# Designing a minibinder against a Streptomyces acyl-CoA ligase

The target is an acyl-CoA ligase from Streptomyces, possibly just one domain of it: MPGTECRVADPDTGVPLGPGETGQVQVRGPQLMAGYLGESGPPADADGWFSTGDAGRIGPDGELYLADRLDDVFSYDSELVSPTAVEAVLAADARVEDCVAVGWPDPVHGALTWLGVVLADPAAPGLLDVLDSIVETANEQLAPHERIRRVEVLDTVPRTPAGKPERRSLRRALRLRAAAEAAV

The starting binder has 64 residues: MELLDFEPDLRDGRSVALLLDDDGIYIVLVINEDGDDITYIVLRTKDEDEARETFEAIVKELRR

Structure prediction before any mutation:
């Protein structure tokens, strides 16, 4: 569509982010006039950018990559982590049958990357050595703020009938469990 | 949250804990007491026998 622009911006500050950085996808176009057609006003900023509620990044080819709803994205030390970007790294490992990444609330860092993992061969000897190798391989490919710091072995990843991870339910469960740990 | 069993000083600075949470869930937890701490939850279950067997198996693995 001619005249429609996309960018990625910090969801808290609105500052545009560079290539490879995850943030809120924003759109702007001639038809997207702030305040004129909506009496309560659209959520566009002063320069006409609408916030979509999706998280994405601009690749080196200049293309927009959408991965997550912004609600599923979490922050480690104020840097955003895309759960699906973490999961993609794990998907390349033949020892991983399935996985899901979620933010584990942390009072020091904001959130830690929590990985639920279903092993391809859960009966194989040396469970901890296998888990260590999986996590080390993944963390070598992840940025420091994305690195996996909590791991849970699962029998299955909870999924909707459409096959998507039940990430909202997992977020809620982990928030309750993290709160229970902190209350002592 | 109640600590039911604990084995410290295992391979690579690790410890294994068997916990019981307030909802009756048994948890087998592996922690690394050195710097870069990755926490593993190996199992969450309502089955105490399963949890104790898993705890013992993980302790045995980490003694090698």
């Amino acid at each position: 569509m001619p005249g429609t622009e996309c960018r990625v911006a910090d969801p808290d500050t609105g500052v545009p982010l560079g290539p490879g950085e995850t943030g809120q996808v924003q759109v702007r176009g001639p038809q997207l006039m702030a305040g004129y057609l909506g009496e309560s006003g659209p959520p566009a900023d002063a320069d006409g950018w609408f916030s979509t509620g999706d998280a994405g990044r601009i690749g080196p080819d200049g293309e927009l990559y959408l991965a997550d709803r912004l609600d599923d994205v979490f922050s480690y030390d104020s840097e955003l982590v895309s759960p699906t970007a973490v999961e993609a790294v794990l998907a390349a490992d033949a020892r991983v049958e399935d996985c899901v990444a979620v933010g584990w609330p942390d009072p020091v860092h904001g959130a830690l990357t929590w990985l639920g993992v279903v092993l391809a061969d859960p009966a194989a000897p040396g469970l901890l050595d296998v888990l260590d190798s999986i996590v080390e391989t993944a963390n070598e490919q992840l940025a420091p703020h994305e690195r996996i710091r909590r791991v849970e072995v699962l029998d299955t990843v909870p999924r909707t009938p459409a096959g998507k991870p039940e990430r909202r339910s997992l977020r809620r469960a982990l928030r309750l469990r993290a709160a229970a740990e902190a209350a002592v | 949250m109640e600590l039911l069993d604990f084995e410290p000083d295992l391979r690579d600075g690790r410890s294994v804990a068997l916990l019981l949470d307030d909802d009756g869930i048994y948890i087998v937890l592996v922690i690394n007491e050195d710097g870069d701490d990755i926490t593993y939850i190996v199992l969450r279950t309502k089955d105490e026998d399963e949890a104790r067997e898993t705890f013992e198996a993980i302790v045995k693995e980490l003694r090698r």

The site combines a target strand, Arg150 to Val153, with helical residues including Leu127, Leu128, Asp129, Leu131, Asp132, Arg177 and Glu181. The binder meets it mainly with its fourth strand and its helix. Residues numbered above 100 belong to the target, and all others to the binder.

Every structure and binding effect here is computed, not measured. Each step mutates the baseline, meaning the best design so far, and is compared with it.

## 1. Thr39Leu + Glu61Tyr

Thr39, on the fourth strand, pairs its backbone with Arg149 and Val151 and rests against Arg150. Glu61, on the helix, hydrogen-bonds to the backbone of Leu127, Leu128 and Asp129. Do these mutations affect binding?

They seem to: predicted binding weakens sharply. Leu39 keeps the threonine's contacts, while Tyr61 gives up the backbone bonds for a hydrogen bond to Asp129. That exchange is the likelier cause, though neither mutation is tested alone.

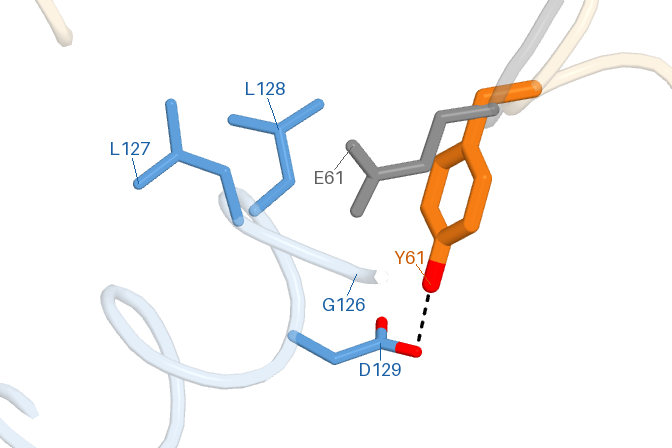
Glu61Tyr beside target Gly126 to Asp129, with the old side chain gray, the new one orange and the target's residues blue. Here and below, any dashes link polar atoms that lie close in one sampled model; the discussion ignores those that don't recur across predictions.

## 2. Arg14Tyr + Tyr40Trp

Arg14, on the second strand, forms a salt bridge with Asp132. Tyr40, on the fourth, hydrogen-bonds to the same aspartate and lies against Leu128, Leu131 and Val151. Should this variant bind worse than the baseline?

Yes, it is predicted to. Tyr14 offers Asp132 only a neutral hydrogen bond, and Trp40 keeps the hydrophobic contacts without bonding to it. Asp36 finds new partners, but Ile41 loses its backbone pairing with Val153. Poorer pairing of Asp132 and the larger ring may both contribute.

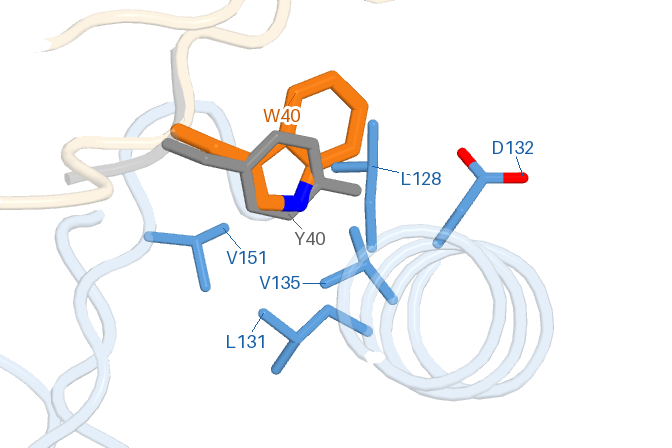
Tyr40Trp among target Leu128, Leu131, Asp132, Val135 and Val151.

## 3. Ile58Tyr + Glu61Thr

Ile58 sits on the helix against Leu128, close to where Glu61 grips the target backbone. Does this pair do anything to binding?

Yes, it weakens it in the model. Tyr58 still meets Leu128, but Thr61 has no lasting contact, probably because it is too short. The Arg11 salt bridge to Asp129 and the pairing with Val153 also disappear.

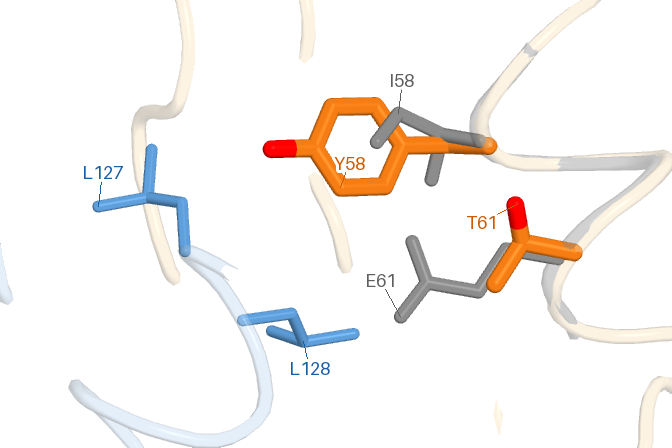
Glu61Thr and Ile58Tyr near target Leu127 and Leu128, with the old binder laid onto the new pose.

## 4. Arg11Asp + Glu61Phe

Arg11 reaches from a loop to form a salt bridge with Asp129, whose backbone Glu61 binds. Which holds the target more tightly, this variant or the baseline?

The baseline, by a wide predicted margin. Asp11 loses touch with the target, and Phe61 merely leans on Leu128. An acid is a poor partner for Asp129 and a phenyl ring cannot make the glutamate's hydrogen bonds, so either could be responsible.

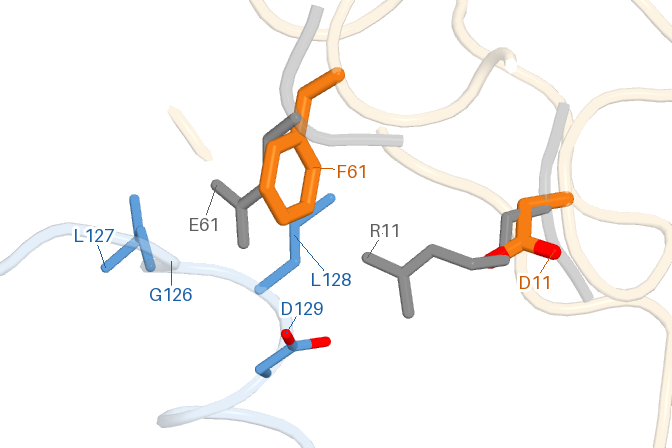
Glu61Phe and Arg11Asp with target Gly126 to Asp129.

## 5. Tyr40Glu

Tyr40 covers Leu128, Leu131 and Val151 while bonding to Asp132. Does a glutamate here weaken binding?

Yes, predicted binding falls steeply, and the model cannot place the binder reliably. There are no trustworthy new contacts to read, but a negative charge on a hydrophobic patch, next to an aspartate, is a plausible cause.

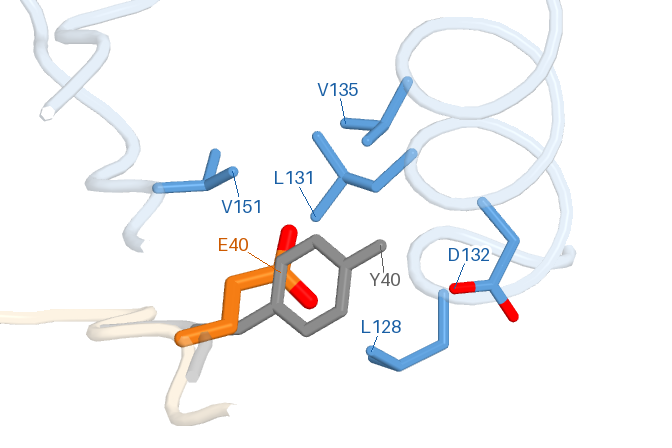
Tyr40Glu, laid onto the earlier design's pose, among target Leu128, Leu131, Asp132, Val135 and Val151.

## 6. Arg14Gln

Arg14 supplies the positive charge opposite Asp132. Does replacing it with glutamine affect binding?

It seems to: the computed binding is much weaker. Gln14, shorter and neutral, makes no persistent contact. Because this mutation stands alone, it suggests that the salt bridge is a major support of the interface.

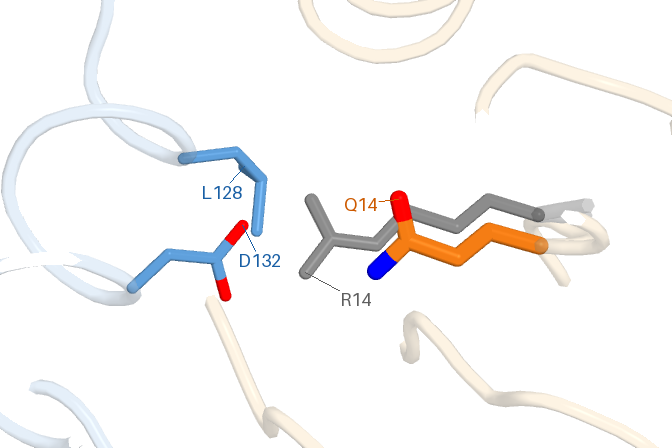
Arg14Gln near target Leu128 and Asp132.

## 7. Leu19Tyr + Leu29Gln

Leu19 and Leu29 lie on the second and third strands, and neither has a regular contact with the target. Should this variant bind worse than the baseline?

No, it is expected to bind better, and it becomes the new baseline. Tyr19 stays clear of the target and Gln29 only grazes Arg150. The contacts do not explain the gain, and neither mutation can be credited separately.

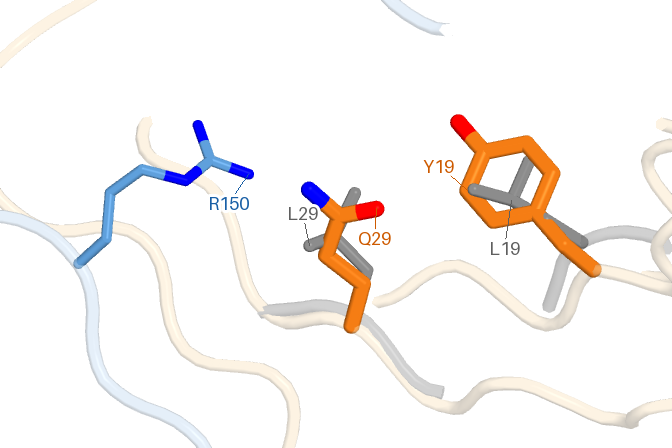
Leu29Gln and Leu19Tyr, shown with target Arg150.

## 8. Arg11Tyr

Arg11 still forms its salt bridge with Asp129. Does a tyrosine here do anything to binding?

Not really: the prediction is about the same, and the baseline stays. Tyr11 makes no stable contact, so this bridge appears dispensable, unlike that of Arg14. Its loss alone is therefore unlikely to explain step 4.

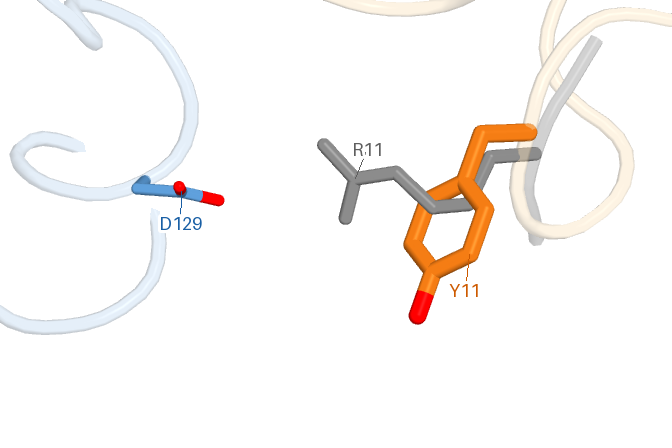
Arg11Tyr near target Asp129.

## 9. Ile41Thr

Ile41, on the fourth strand, pairs its backbone with Val151 and Val153 and rests its side chain on Glu152. Which binds more tightly, the threonine variant or the baseline?

The variant does in the prediction, so Thr41 joins Tyr19 and Gln29 in the baseline. It keeps the isoleucine's contacts. Elsewhere, Gln29 gains a hydrogen bond to Glu181 and Met1 settles against that residue, while Arg44 loses a salt bridge to Glu152. Threonine is branched like isoleucine and suits a strand, but its smaller, polar side chain may fit these charged surroundings better.

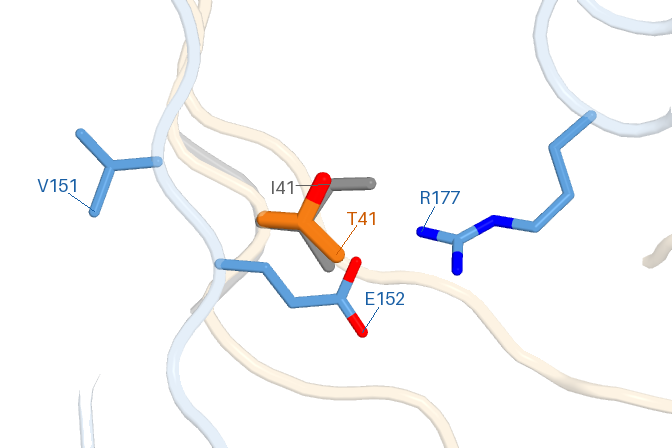
Ile41Thr beside target Val151, Glu152 and Arg177.

## 10. Met1Trp + Glu61Val

Met1, at the binder's tip, touches Glu181 and Val184, while Glu61 holds the backbone of Leu127 to Asp129. Do these mutations weaken binding?

Yes, greatly, according to the model. Trp1 adds a contact with Ala180, but Val61 no longer engages the target, and Arg11 and Ile58 lose their partners. The damage probably comes from the Glu61 side, although Trp1 is not tested separately.

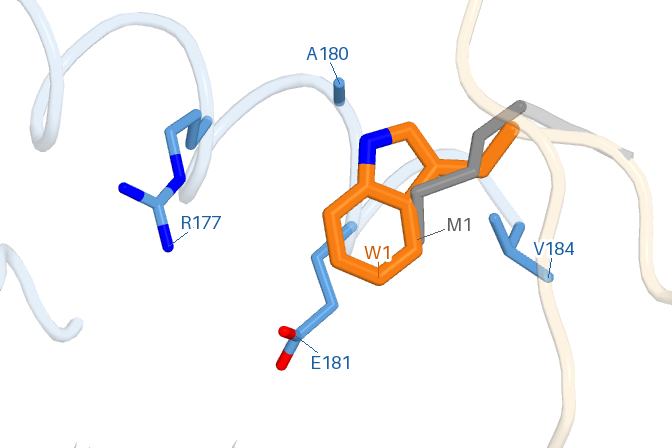
Met1Trp with target Arg177, Ala180, Glu181 and Val184.

## 11. Glu61Phe + Arg64Gln

Glu61 bonds to the target backbone around Leu128, and the terminal Arg64 just brushes Asp129. Does changing both affect binding?

It seems to: predicted binding weakens. Phe61 lies against Asp129 without hydrogen bonds, Gln64 has no settled contact, and Arg11 and Ile58 again let go. The glutamate had much more to lose, which makes its replacement the main suspect.

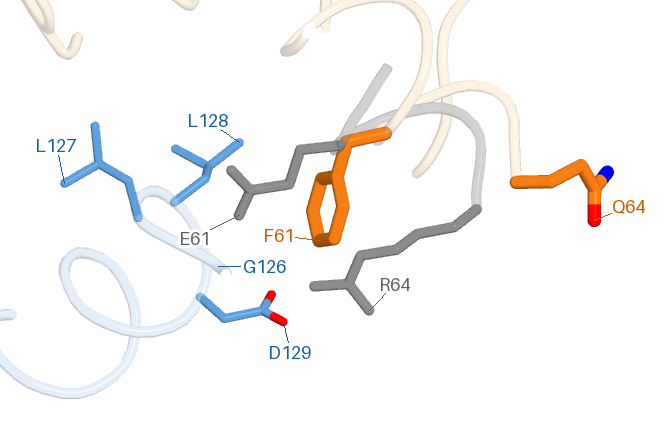
Glu61Phe and Arg64Gln beside target Gly126 to Asp129.

## 12. Thr39Ser + Glu61Gln

Thr39 pairs with the target strand and touches Arg150, and Glu61 presents its carboxylate to the backbone of Leu127 to Asp129. Should these conservative mutations bind worse than the baseline?

Yes, the model expects weaker binding. Ser39 keeps the strand pairing but loses Arg150, and Gln61 only skims Leu127 and Leu128. Glutamine has nearly the same shape as glutamate, so the charge may matter: backbone NH groups at the start of a helix often favor a carboxylate. Ser39 could share the blame.

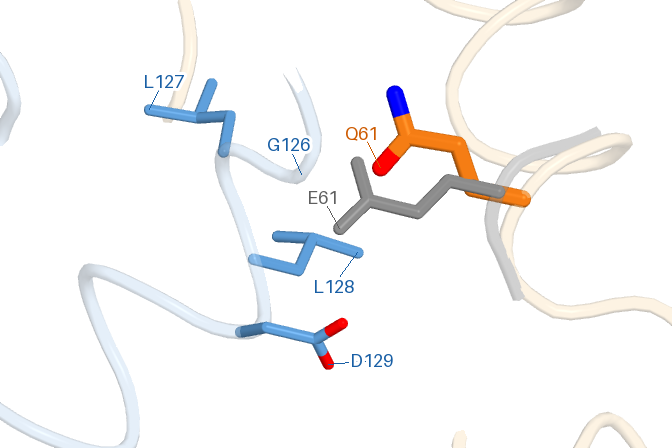
Glu61Gln beside target Gly126 to Asp129.

## 13. Arg44Gln + Leu62Met

Arg44, on the fourth strand, lies against Arg177 despite their like charges. Leu62, on the helix, touches Leu128. Does this pair do anything to binding?

Yes, it weakens the computed binding. Gln44 hydrogen-bonds to Glu152, Met62 still meets Leu128, and the binder's Asp12 comes close to the similarly charged Asp132. The contacts give no clear cause, but removing an apparent repulsion does not guarantee a gain.

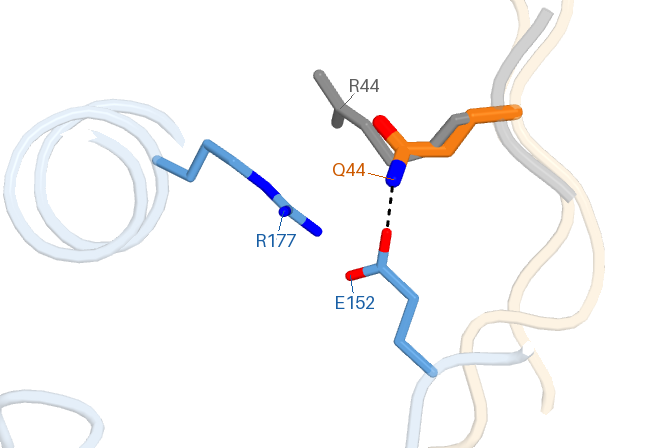
Arg44Gln with target Glu152 and Arg177.

## 14. Asp37Asn + Val42Ile

Asp37, in a loop, has only a glancing contact with Arg149. Val42, on the fourth strand, rests on Leu127. Which binds more tightly, the variant or the baseline?

Neither: they look equivalent in the prediction, and the baseline is kept. Asn37 remains marginal. Ile42 reaches Leu128 as well as Leu127, but Leu62 loses Leu128, so the changes may cancel.

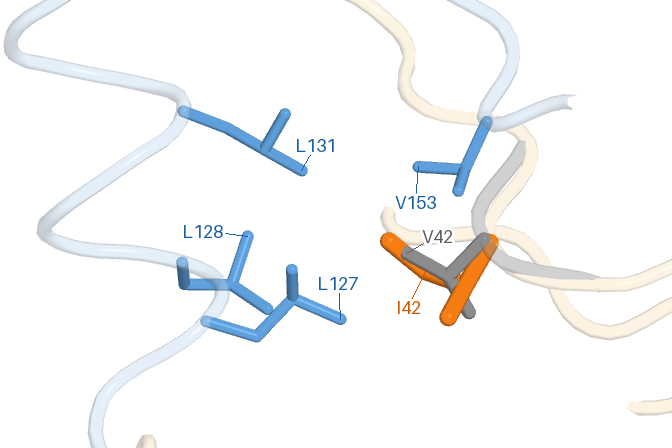
Val42Ile among target Leu127, Leu128, Leu131 and Val153.

## 15. Arg64Gln

Arg64 hardly reaches Asp129. Does changing it alone weaken binding?

No, predicted binding looks unaffected, and the baseline stands. Gln64 loses even that faint contact at no evident cost. This points to Glu61Phe as the cause of the decline in step 11.

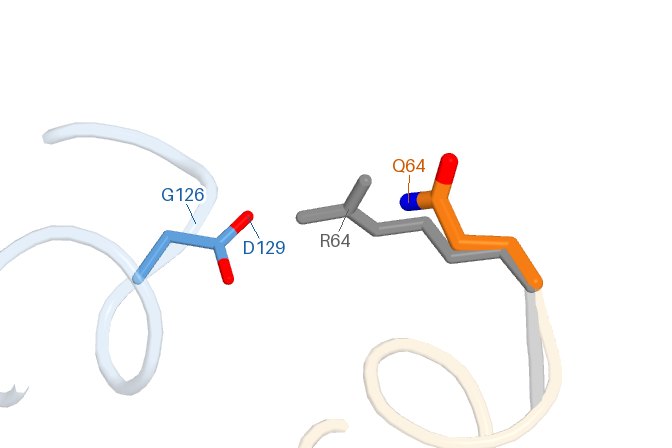
Arg64Gln near target Gly126 and Asp129.

## 16. Thr41His + Val42Leu

Thr41 pairs with Val151 and Val153 and touches Glu152, while its neighbor Val42 contacts Leu127. Do these mutations affect binding?

They seem to: modelled binding becomes far weaker. His41 keeps the pairing and bonds to Glu181, but Gln29 loses its own bond there. Leu42 sits only loosely near Leu127, Leu131 and Val153, and Ile58 slips off Leu128. Both replacements are larger and lack the branching next to the backbone that favors strands, so either may disturb the fit.

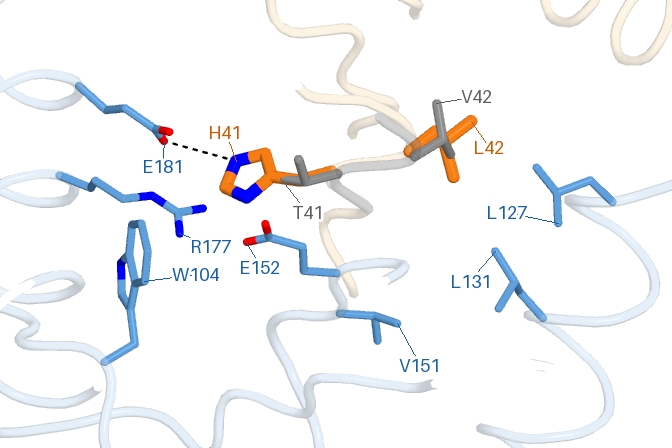
Thr41His and Val42Leu among target residues including Leu127, Val151, Glu152 and Glu181.

## 17. Asp37Ser + Arg64Tyr

Asp37 and Arg64 make only fleeting contact with Arg149 and Asp129, respectively. Should this variant bind worse than the baseline?

No, it is predicted to bind about the same, and it is not adopted. Ser37 still grazes Arg149, and Tyr64 finds no regular partner. Both positions seem too peripheral to matter much.

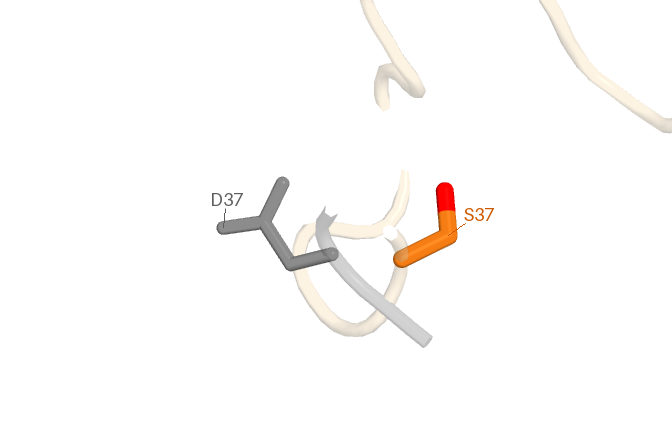
Asp37Ser, with no target residue close enough to be drawn.

## 18. Ile38Asp + Glu61Trp

Ile38, on the fourth strand, lies against Arg149, and Glu61 bonds to the backbone of Leu127 to Asp129. Does this pair do anything to binding?

Yes, it severely weakens predicted binding, and the model finds no convincing placement for the binder. Tryptophan cannot stand in for a carboxylate, and aspartate tends to suit strands poorly. Both are plausible causes, and they cannot be separated here.

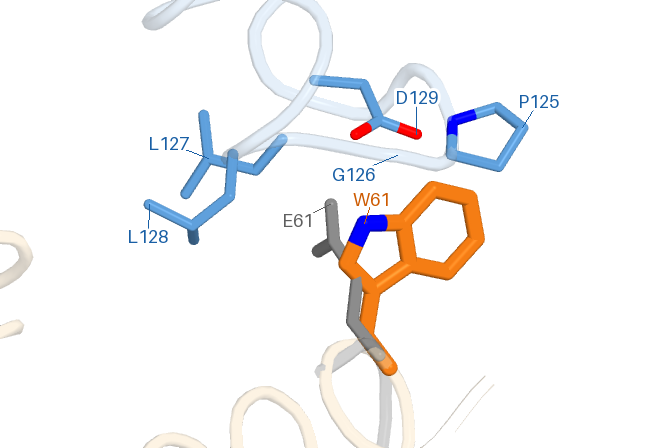
Glu61Trp, laid onto the earlier design's pose, beside target Pro125 to Asp129.

## What does this target want from a binder?

The best design is the one from step 9, carrying Leu19Tyr + Leu29Gln + Ile41Thr: MELLDFEPDLRDGRSVALYLDDDGIYIVQVINEDGDDITYTVLRTKDEDEARETFEAIVKELRR

It is predicted to bind far better than the starting design, with a confidently modelled interface.

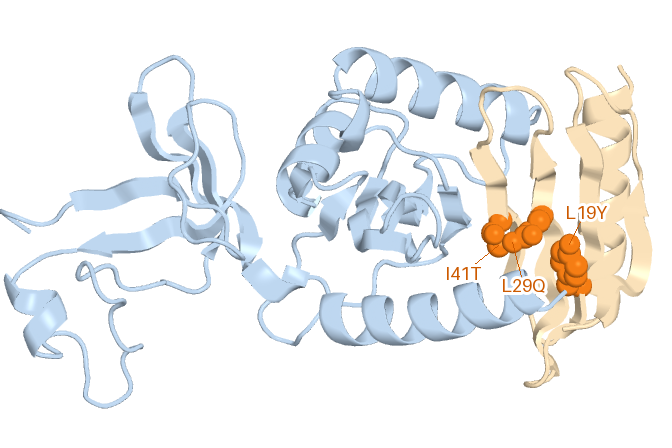
The whole final complex, with the target pale blue, the binder pale orange and the side chains that differ from the start as orange spheres.

The predictions favor a binder strand whose positions 39 and 41 pair with the target backbone from Arg149 to Val153. Threonine at 41 does better than isoleucine, and position 42 appears to accept valine or isoleucine. Tyr40 covers the hydrophobic patch of Leu128, Leu131 and Val151, with Val30, Ile58 and Leu62 also gathered around Leu128. Tyr19 and Gln29 help as a pair, for reasons that remain unclear.

The predictions also favor specific polar partners: Arg14 and the Tyr40 hydroxyl for Asp132, and Glu61 for the backbone of Leu127 to Asp129. Every variant lacking Glu61 fares worse, although each carries a second mutation. Positions 11, 37 and 64 look more forgiving.

The changes to avoid, on this computed evidence, are an acid at 40, loss of the positive charge at 14, replacement of Glu61, and larger side chains at 41 and 42 together.